A nanobody against RNA polymerase subunit sigma-70

The starting design is a 121-residue nanobody that sets all three CDRs against a largely helical surface of its target, RNA polymerase subunit sigma-70. All structures and binding effects here are inferred by computation rather than observed.

Target sequence: MTTDADIIRRSSESPRAFTELYDKYARMVFRYAARRAGDSAAEDVMAETFLVAFERRDSFDLTWDDARPWLFGIATNLLRKHHRTEAKLLRVLAKSSGRDSYADSTDRIAEQVDAAAATSAMAVALRKLSAADRECILLYAWAELSYEGIAEATKVPIGTVRSRLNRARRILKDAAGPFRHNTEEADHGRAEATA

Starting nanobody: QVQLQESGGGLVQPGGSLRLSCAASGFTIGIFHMSWVRQAPGEGREWVSTIRAFGDSTYYADSVEGRFTIARDNVKNTLYLLMDSLKSDDTAVYYCARLEGGYGDILADYWGQGTQVTVSS

Backbone model:
């Protein structure tokens, strides 16, 4: 059975082998990036993720059979840069437009960052998290990484990952409770407190 | 205290349908990956289906895809497995699991007690 490590090892001698990794994971990386930053940014993030991965393929830790922690670590770093630039721009625009524009811009940044993740209530709750805690919960939820994979992607000890996830889940607990997965709870006249 | 309680199992004929429920308490189901896993007599555990945290993607084992549907109700804090076109090979104890890891990985930190599904003529 061919592992991701096997593909990456072969790509050192035969660069074309790297296309197997791209074919396997490009859609996953695109979806993750789209859920964090929207479809427009996701194309750039996905393309840059694989460019960086290809350039650094000889640095990959071949003891990992699964390249996802490595690829999503790269994608996450690129998304961090993307959000920082947007936040700076929106703060500049908010100062120019006044208080109401600032409040709308803040809500739009949160929704843009988590466009595929949740309703408005969940997006607001995600903004309450520290950047580190939010990153860990999003890697868990959208990149589908194990706790060990998140630790590898973020380069922190697994105990740190667990504490960050515990904190994130504590804050998100109330926001996730009222969120409905189906449309039933959007019906007018059905209050949660009435039988 | 985290608890998972499955229900809805029973005896059905081939081609029949069942809906399994997993009531969760002590945590919010919508912020965890949740899975159904089954164990036939004398067999190891087999992953059946996963719904991702935040409810945006579902995944199925090849053996059940097209026949089973996983769903979640965040208000009732309950996971469901809708099983259609049941076959004798679907006979198993079905467990609800909360996952630490990604889909298809049975690194669960909590399991329910299971509910028996028996498909026989």
């Amino acid at each position: 059975m061919t592992t991701d490590a096997d593909i990456i090892r072969r790509s050192s001698e035969s660069p074309r082998a790297f296309t197997e990794l791209y074919d396997k994971y490009a859609r996953m990386v695109f979806r993750y990036a789209a859920r964090r930053a929207g479809d427009s940014a996701a194309e750039d993030v996905m393309a840059e993720t694989f460019l960086v991965a290809f350039e650094r393929r000889d640095s990959f830790d071949l003891t990992w059979d699964d390249a996802r922690p490595w690829l999503f670590g790269i994608a996450t770093n690129l998304l961090r840069k993307h959000h920082r630039t947007e936040a700076k721009l929106l703060r500049v625009l908010a100062k120019s437009s006044g208080r109401d524009s600032y409040a709308d811009s803040t809500d739009r940044i949160a929704e843009q960052v988590d466009a595929a993740a949740a309703t408005s209530a969940m997006a607001v709750a995600l903004r309450k998290l520290s950047a580190a805690d939010r990153e860990c919960i999003l890697l868990y939820a959208w990149a589908e990484l194990s706790y060990e994979g998140i630790a590898e992607a973020t380069k922190v000890p697994i105990g740190t990952v667990r504490s960050r996830l515990n904190r994130a889940r504590r804050i998100l607990k109330d926001a996730a409770g009222p969120f409905r997965h189906n449309t039933e709870e959007a019906d007018h006249g059905r209050a949660e407190a009435t039988a | 205290q985290v608890q998972l309680q499955e229900s809805g199992g029973g005896l059905v004929q081939p081609g029949g349908s069942l809906r399994l429920s997993c009531a969760a308490s002590g945590f919010t189901i919508g912020i965890f990956h949740m899975s159904w896993v089954r164990q036939a007599p004398g067999e190891g555990r087999e992953w059946v289906s996963t719904i991702r945290a935040f409810g945006d993607s579902t995944y199925y084992a090849d053996s059940v895809e097209g026949r089973f549907t996983i769903a979640r109700d965040n208000v009732k804090n309950t996971l469901y497995l809708l099983m259609d076109s049941l076959k004798s090979d679907d006979t198993a104890v079905y467990y609800c699991a909360r996952l630490e890891g990604g889909y298809g990985d049975i690194l669960a930190d909590y399991w329910g007690q299971g509910t028996q599904v028996t498909v026989s003529s």

Numbering runs sequentially along each chain, without an antibody scheme. In CDR1, I31 and F32 lean on target R169, while H33 rests on target Y140 and A141 and hydrogen-bonds to Y140. CDR2 puts F54 against target M122, I137 and A141, and forms salt bridges from R52 to target E144 and from D56 to target R35. In CDR3, the L99 backbone bonds to target Y140, and E100 pairs with target R162. Each candidate is made from the parent sequence, meaning the best design so far.

Candidate 1. When H33W/E100W is modelled, the complex is greatly destabilized. The parent's H33 hydrogen-bonds to the backbone of target Y140, and its E100 lies on target Y147 while pairing with R162. The variant cannot be placed reliably. Tryptophan adds bulk at both sites and removes the glutamate's charge, so either mutation could be responsible.

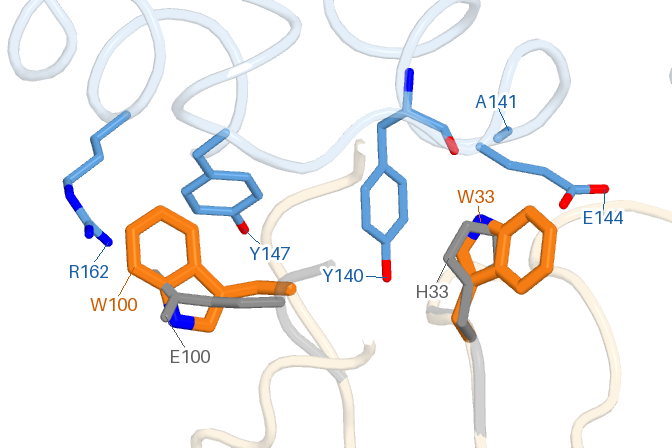
H33W/E100W laid onto the parent's pose near target Y140, A141, Y147 and R162, with old side chains gray, new ones orange and target residues blue. Only one of the repeated predictions is pictured each time, with dashes for its possible hydrogen bonds; the description keeps to bonds found in a majority of the models.

Candidate 2. For F54V, the verdict is a predicted loss of binding. The phenylalanine reaches a nonpolar patch made of target M122, I137 and A141, whereas the valine variant finds no convincing pose. Valine is hydrophobic too, but probably too short to span that patch.

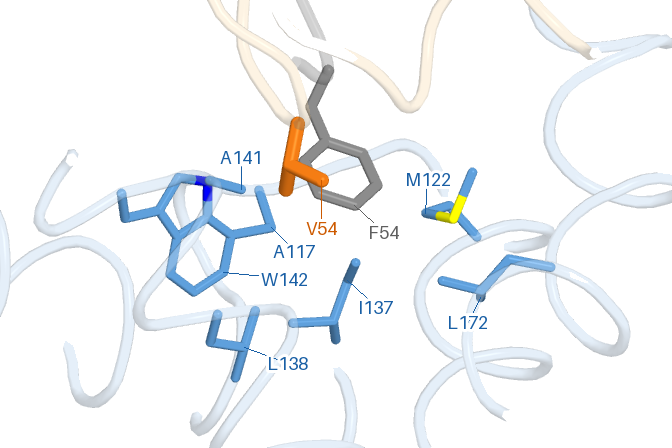
F54V laid onto the parent's pose, among target M122, I137, A141 and W142.

Candidate 3. Following A53M/G101V, the nanobody is expected to bind less tightly. In the parent, A53 sits against target A141 and G101 just brushes target Y140, L145 and S146. Where the larger side chains go is uncertain. Crowding is plausible at either position, but I cannot separate the two.

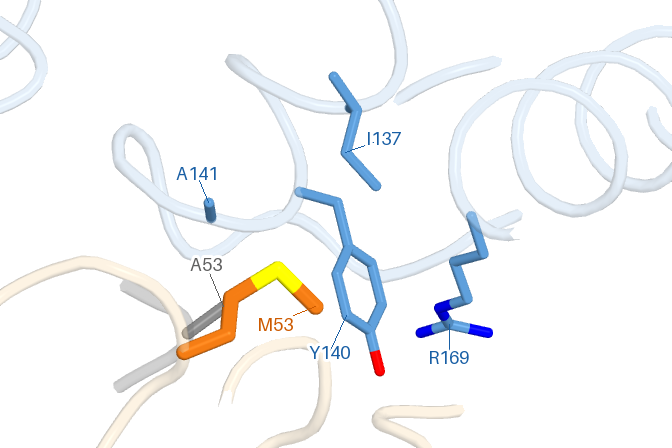
A53M beside target I137, Y140, A141 and R169.

Candidate 4. The F32L/R52E variant, modelled with the target, appears to be a much weaker binder. The parent's F32 lies on target R169, and its R52 touches target W142 and pairs with E144. No dependable pose emerges for the variant. A glutamate facing E144 would probably be repelled, although losing the ring at 32 may also matter.

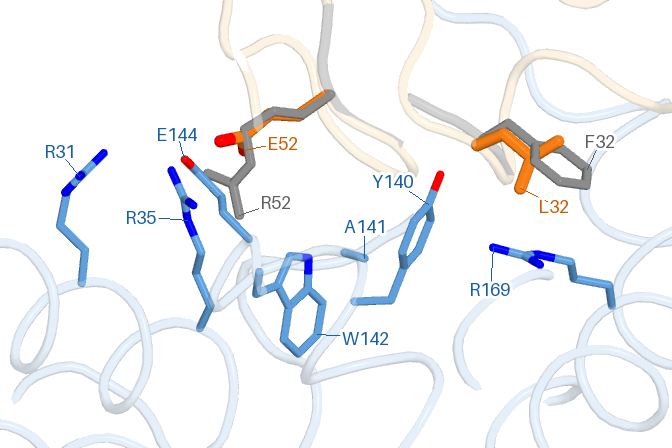
F32L/R52E laid onto the parent's pose, with target R31, R35, W142, E144 and R169.

Candidate 5. Judged against the parent sequence, I29V/R52F has a looser predicted hold. Binder I29 has no consistent contact with the target, so suspicion falls on position 52, where phenylalanine cannot form the salt bridge to target E144. The variant's placement is unresolved, however, and I29V could affect the shape of CDR1.

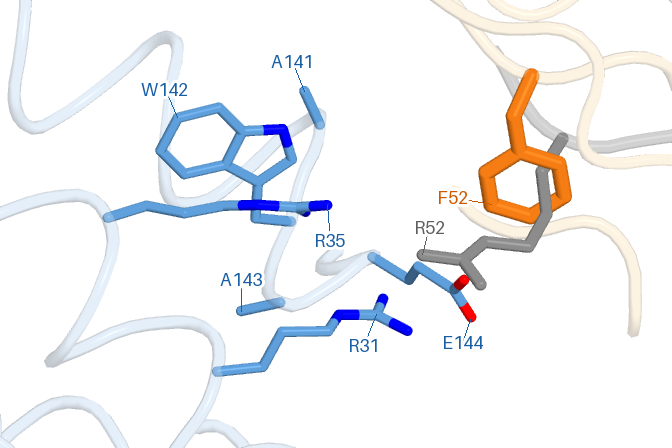
R52F near target R31, R35, W142 and E144.

Candidate 6. Modelling D56R destabilizes the complex. The aspartate pairs with target R35, and with arginine there the nanobody has no well-defined position. The simplest reading is that an attraction has been exchanged for repulsion between two positive side chains.

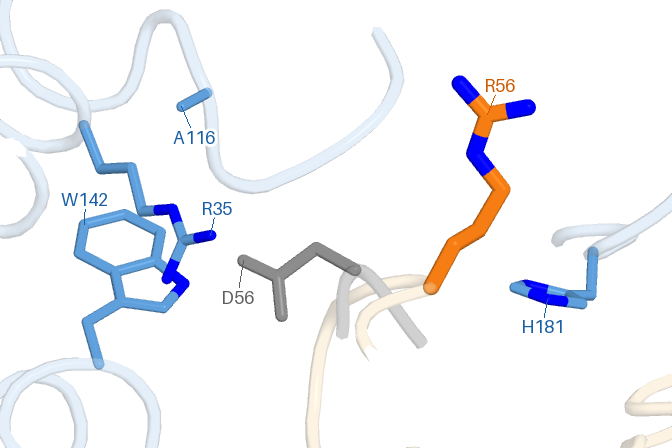
D56R laid onto the parent's pose, with target R35, A116, W142 and H181.

Candidate 7. F32Q comes out as a large loss in predicted binding. The parent's ring lies against target R169, and aromatic faces are generally good partners for arginine. The variant gives no trustworthy contacts to inspect, but a flexible, polar glutamine presumably makes a poor substitute for that flat surface.

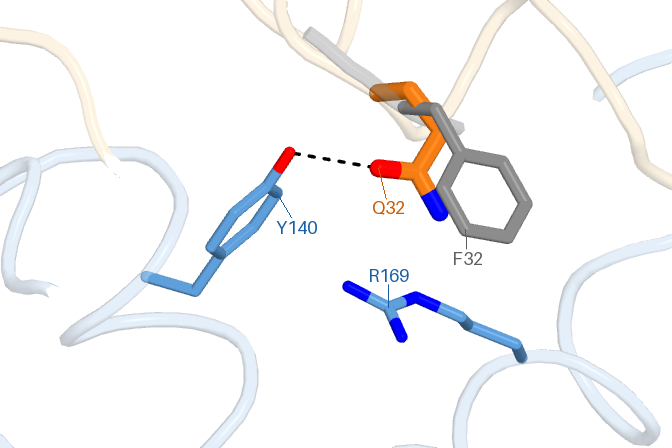
F32Q with target Y140 and R169.

Candidate 8. Following R52K, the nanobody is predicted to bind more tightly. The arginine pairs with target E144 but also sits near the positive charges of target R31 and R35. Lysine keeps the salt bridge, gives up the contact with target W142, and remains close to only R35 of those arginines. Reduced repulsion may explain the gain, though the pose also moves, bringing framework N74 onto target F179. R52K enters the parent sequence.

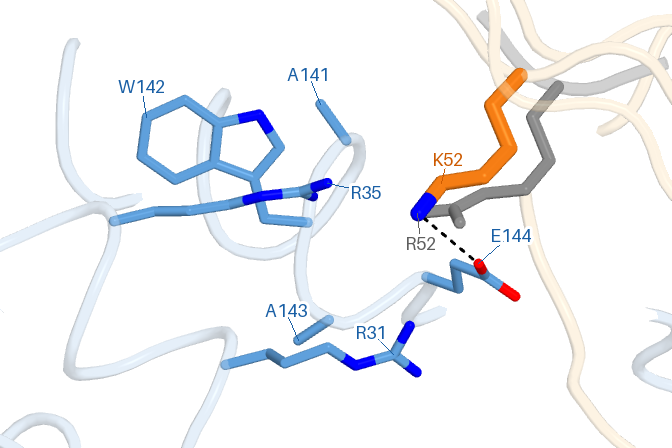
R52K among target R31, R35, W142 and E144.

Candidate 9. In the model, G101L looks like a far weaker binder. The parent's glycine only grazes target Y140, E144, L145 and S146, and the leucine variant fails to settle into a clear pose. Light contact need not mean spare room: CDR3 may rely on glycine's small size or backbone freedom.

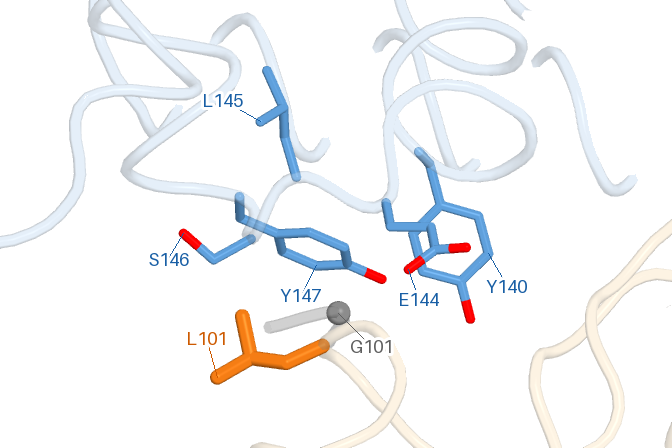
G101L beside target Y140, E144, L145 and S146.

Candidate 10. Compared with the parent sequence, G101Y has a much looser computed grip. The glycine's glancing approach to target Y140 and the E144 to S146 stretch again gives way to an uncertain placement. An aromatic side chain fares poorly just as an aliphatic one does, suggesting that the trouble is bulk or the loss of glycine itself.

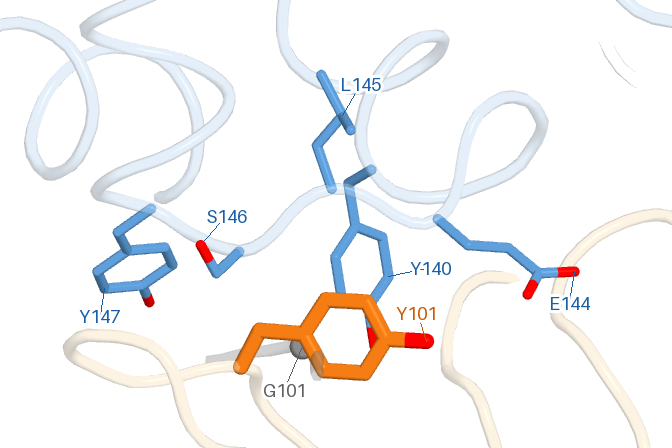
G101Y beside target Y140, L145, S146 and Y147.

Candidate 11. When L99F is modelled, the complex is strongly destabilized. L99 bonds to target Y140 through its backbone, which phenylalanine could also do, yet the variant has no reliable pose. The contacts leave this unexplained; perhaps the ring disturbs the nanobody's own packing beneath CDR3.

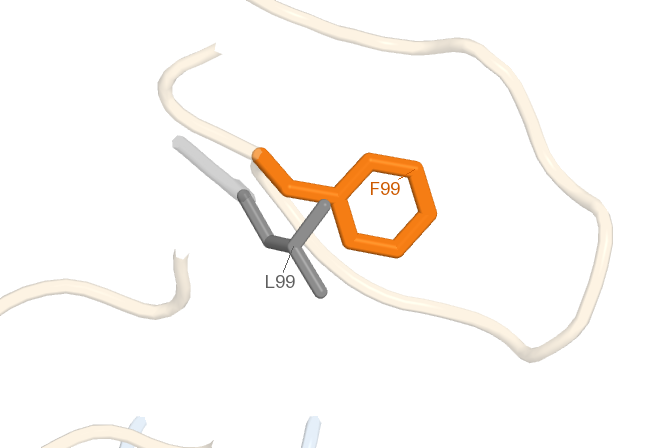
L99F, with no target residue near enough to be drawn.

Candidate 12. The computed verdict on F32Y/Y59T is a gain. Y32 rests on target R169 as the phenylalanine does. Y59 only skims target E144 and A191 in this parent, and T59 makes no lasting contact. The nanobody shifts, and its N74 leaves target F179. No new contact accounts for the improvement, and this pair alone cannot assign the credit. Both mutations are carried forward.

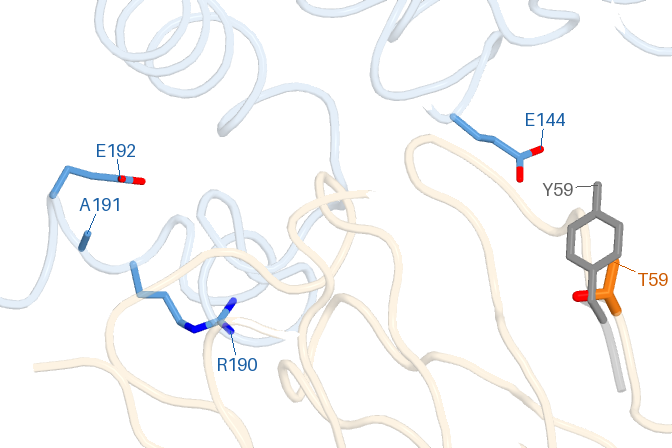
Y59T with target E144, R190, A191 and E192.

Candidate 13. With G101L/Y103R, the nanobody is expected to bind far less tightly. In a shifted pose, L101 presses on target Y140, S146, Y147 and L165, much more contact than glycine makes. But position 103 gives up target R68 and E144, including a backbone hydrogen bond to E144, and the new arginine lies on target E148 near the like-charged R162. Binder E100 leaves target Y147 and R162 to pair with R169, while binder I106 meets target E144. The added contacts apparently cannot repay the disruption of CDR3's old arrangement.

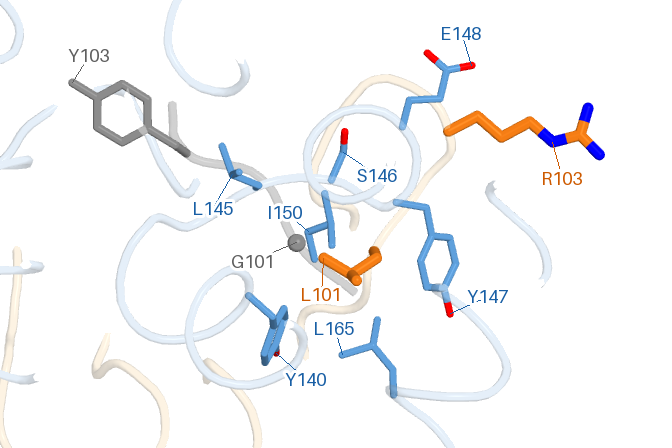
G101L/Y103R, with the parent laid onto the new pose, near target Y140, S146, Y147, E148 and L165.

Candidate 14. The T59Y variant, modelled in the complex, seems a weaker binder. Threonine has no steady partner, and the restored tyrosine merely brushes target E144 as the pose moves. Since Y32 stays in place, this reversal indicates that threonine at 59 helps in its own right, though the contacts do not reveal why. T59 is kept.

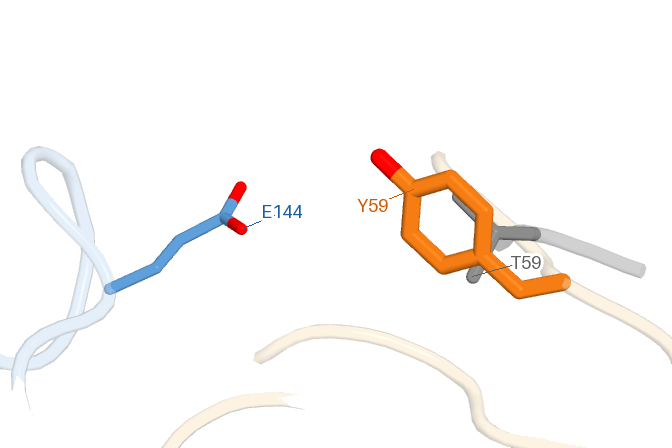
T59Y beside target E144.

Candidate 15. Against the parent sequence, Y103P has a firmer predicted hold. The tyrosine touches target R68 and E144 and shares a backbone hydrogen bond with E144. Proline, in an adjusted pose, keeps only the packing against E144. Contacts alone would not suggest a gain, so my guess is that proline stiffens CDR3 in a useful shape. Y103P joins the parent sequence.

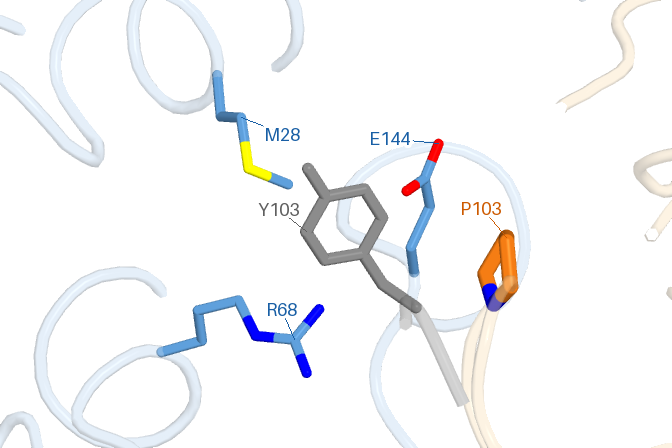
Y103P with target M28, R68 and E144.

Candidate 16. When I31L is modelled, the complex is stabilized. Leucine preserves the isoleucine's packing and backbone hydrogen bond with target R169, and also reaches target L172. As the nanobody resettles, its A53 comes against target Y140. Moving the side-chain branch one carbon outward probably gives a better hydrophobic fit along this helix. I31L is carried forward.

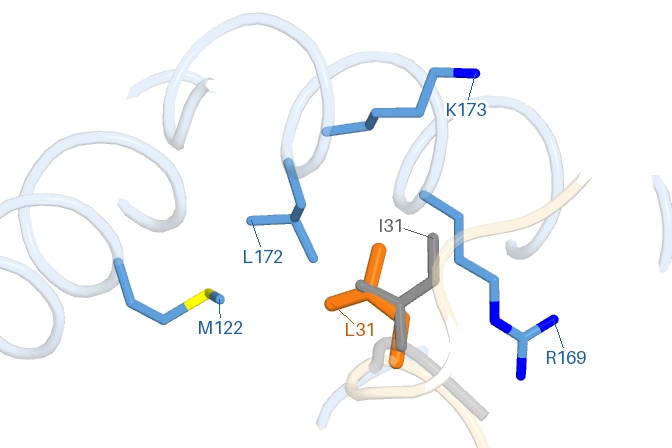
I31L near target M122, R169, L172 and K173.

Candidate 17. For H33Y, the prediction is a large loss. Tyrosine still lies on target Y140 and bonds to it through the binder backbone. However, the histidine's hydrogen bond to the Y140 backbone is replaced by one to the backbone of target A141, the ring touches target E144, and the pose changes. The longer side chain seems unable to reproduce the histidine's geometry.

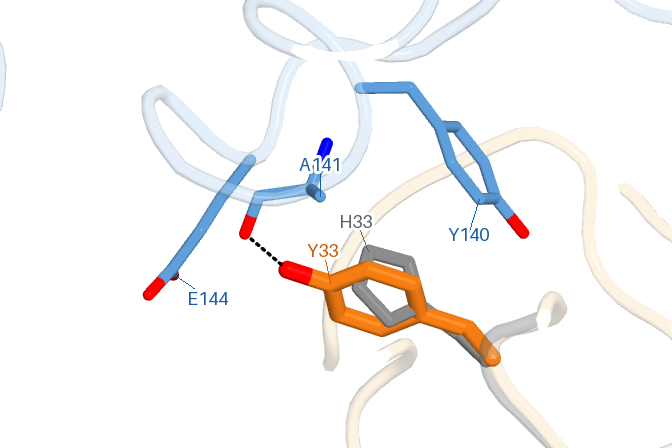
H33Y, with the parent laid onto the new pose, beside target Y140, A141 and E144.

Candidate 18. Following F54Y, predicted binding is far weaker. In this parent, F54 nestles among target L126, I137, A141, W142 and L172. In the altered pose, tyrosine loses L126 and W142 while picking up target M122, and binder L31 comes away from L172. The hydroxyl is probably hard to accommodate in such nonpolar surroundings.

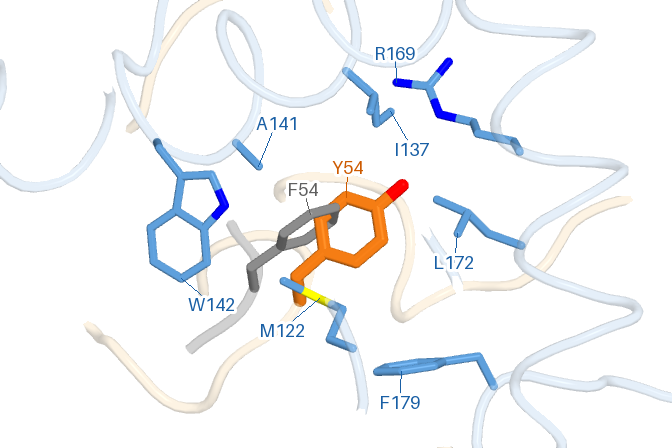
F54Y among target M122, I137, A141, W142 and L172.

The best design overall is candidate 16, which carries I31L/F32Y/R52K/Y59T/Y103P. It is predicted to bind far better than the starting nanobody, and its interface is modelled with confidence.

Final nanobody: QVQLQESGGGLVQPGGSLRLSCAASGFTIGLYHMSWVRQAPGEGREWVSTIKAFGDSTTYADSVEGRFTIARDNVKNTLYLLMDSLKSDDTAVYYCARLEGGPGDILADYWGQGTQVTVSS

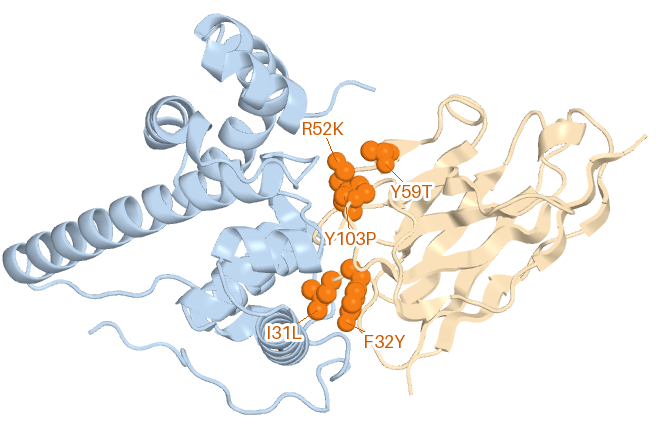
The whole final complex, with the target pale blue, the binder pale orange and side chains that differ from the start as orange spheres.

Against this target, the predictions favor a binder anchored by H33, hydrogen-bonded to target Y140, and F54, seated among target L126, I137, A141, W142 and L172. Tyrosine is costly at either position, and valine seems too small at 54. Beside target R169, they favor leucine at 31, which also reaches L172, and an aromatic ring at 32 over glutamine.

Around that core, the preferred charges complement the target's: lysine at 52 for target E144, and aspartate over arginine at 56, which faces target R35 in the starting pose. E100 retains its pairing with target R162 and its contact with Y147, though it is never mutated alone. Elsewhere the models prefer leucine at 99, glycine at 101, proline at 103 and threonine at 59, probably for reasons of shape more than side-chain contact. What they argue against is reversing the charges in CDR2, enlarging the anchors, and adding bulk at 99 or 101.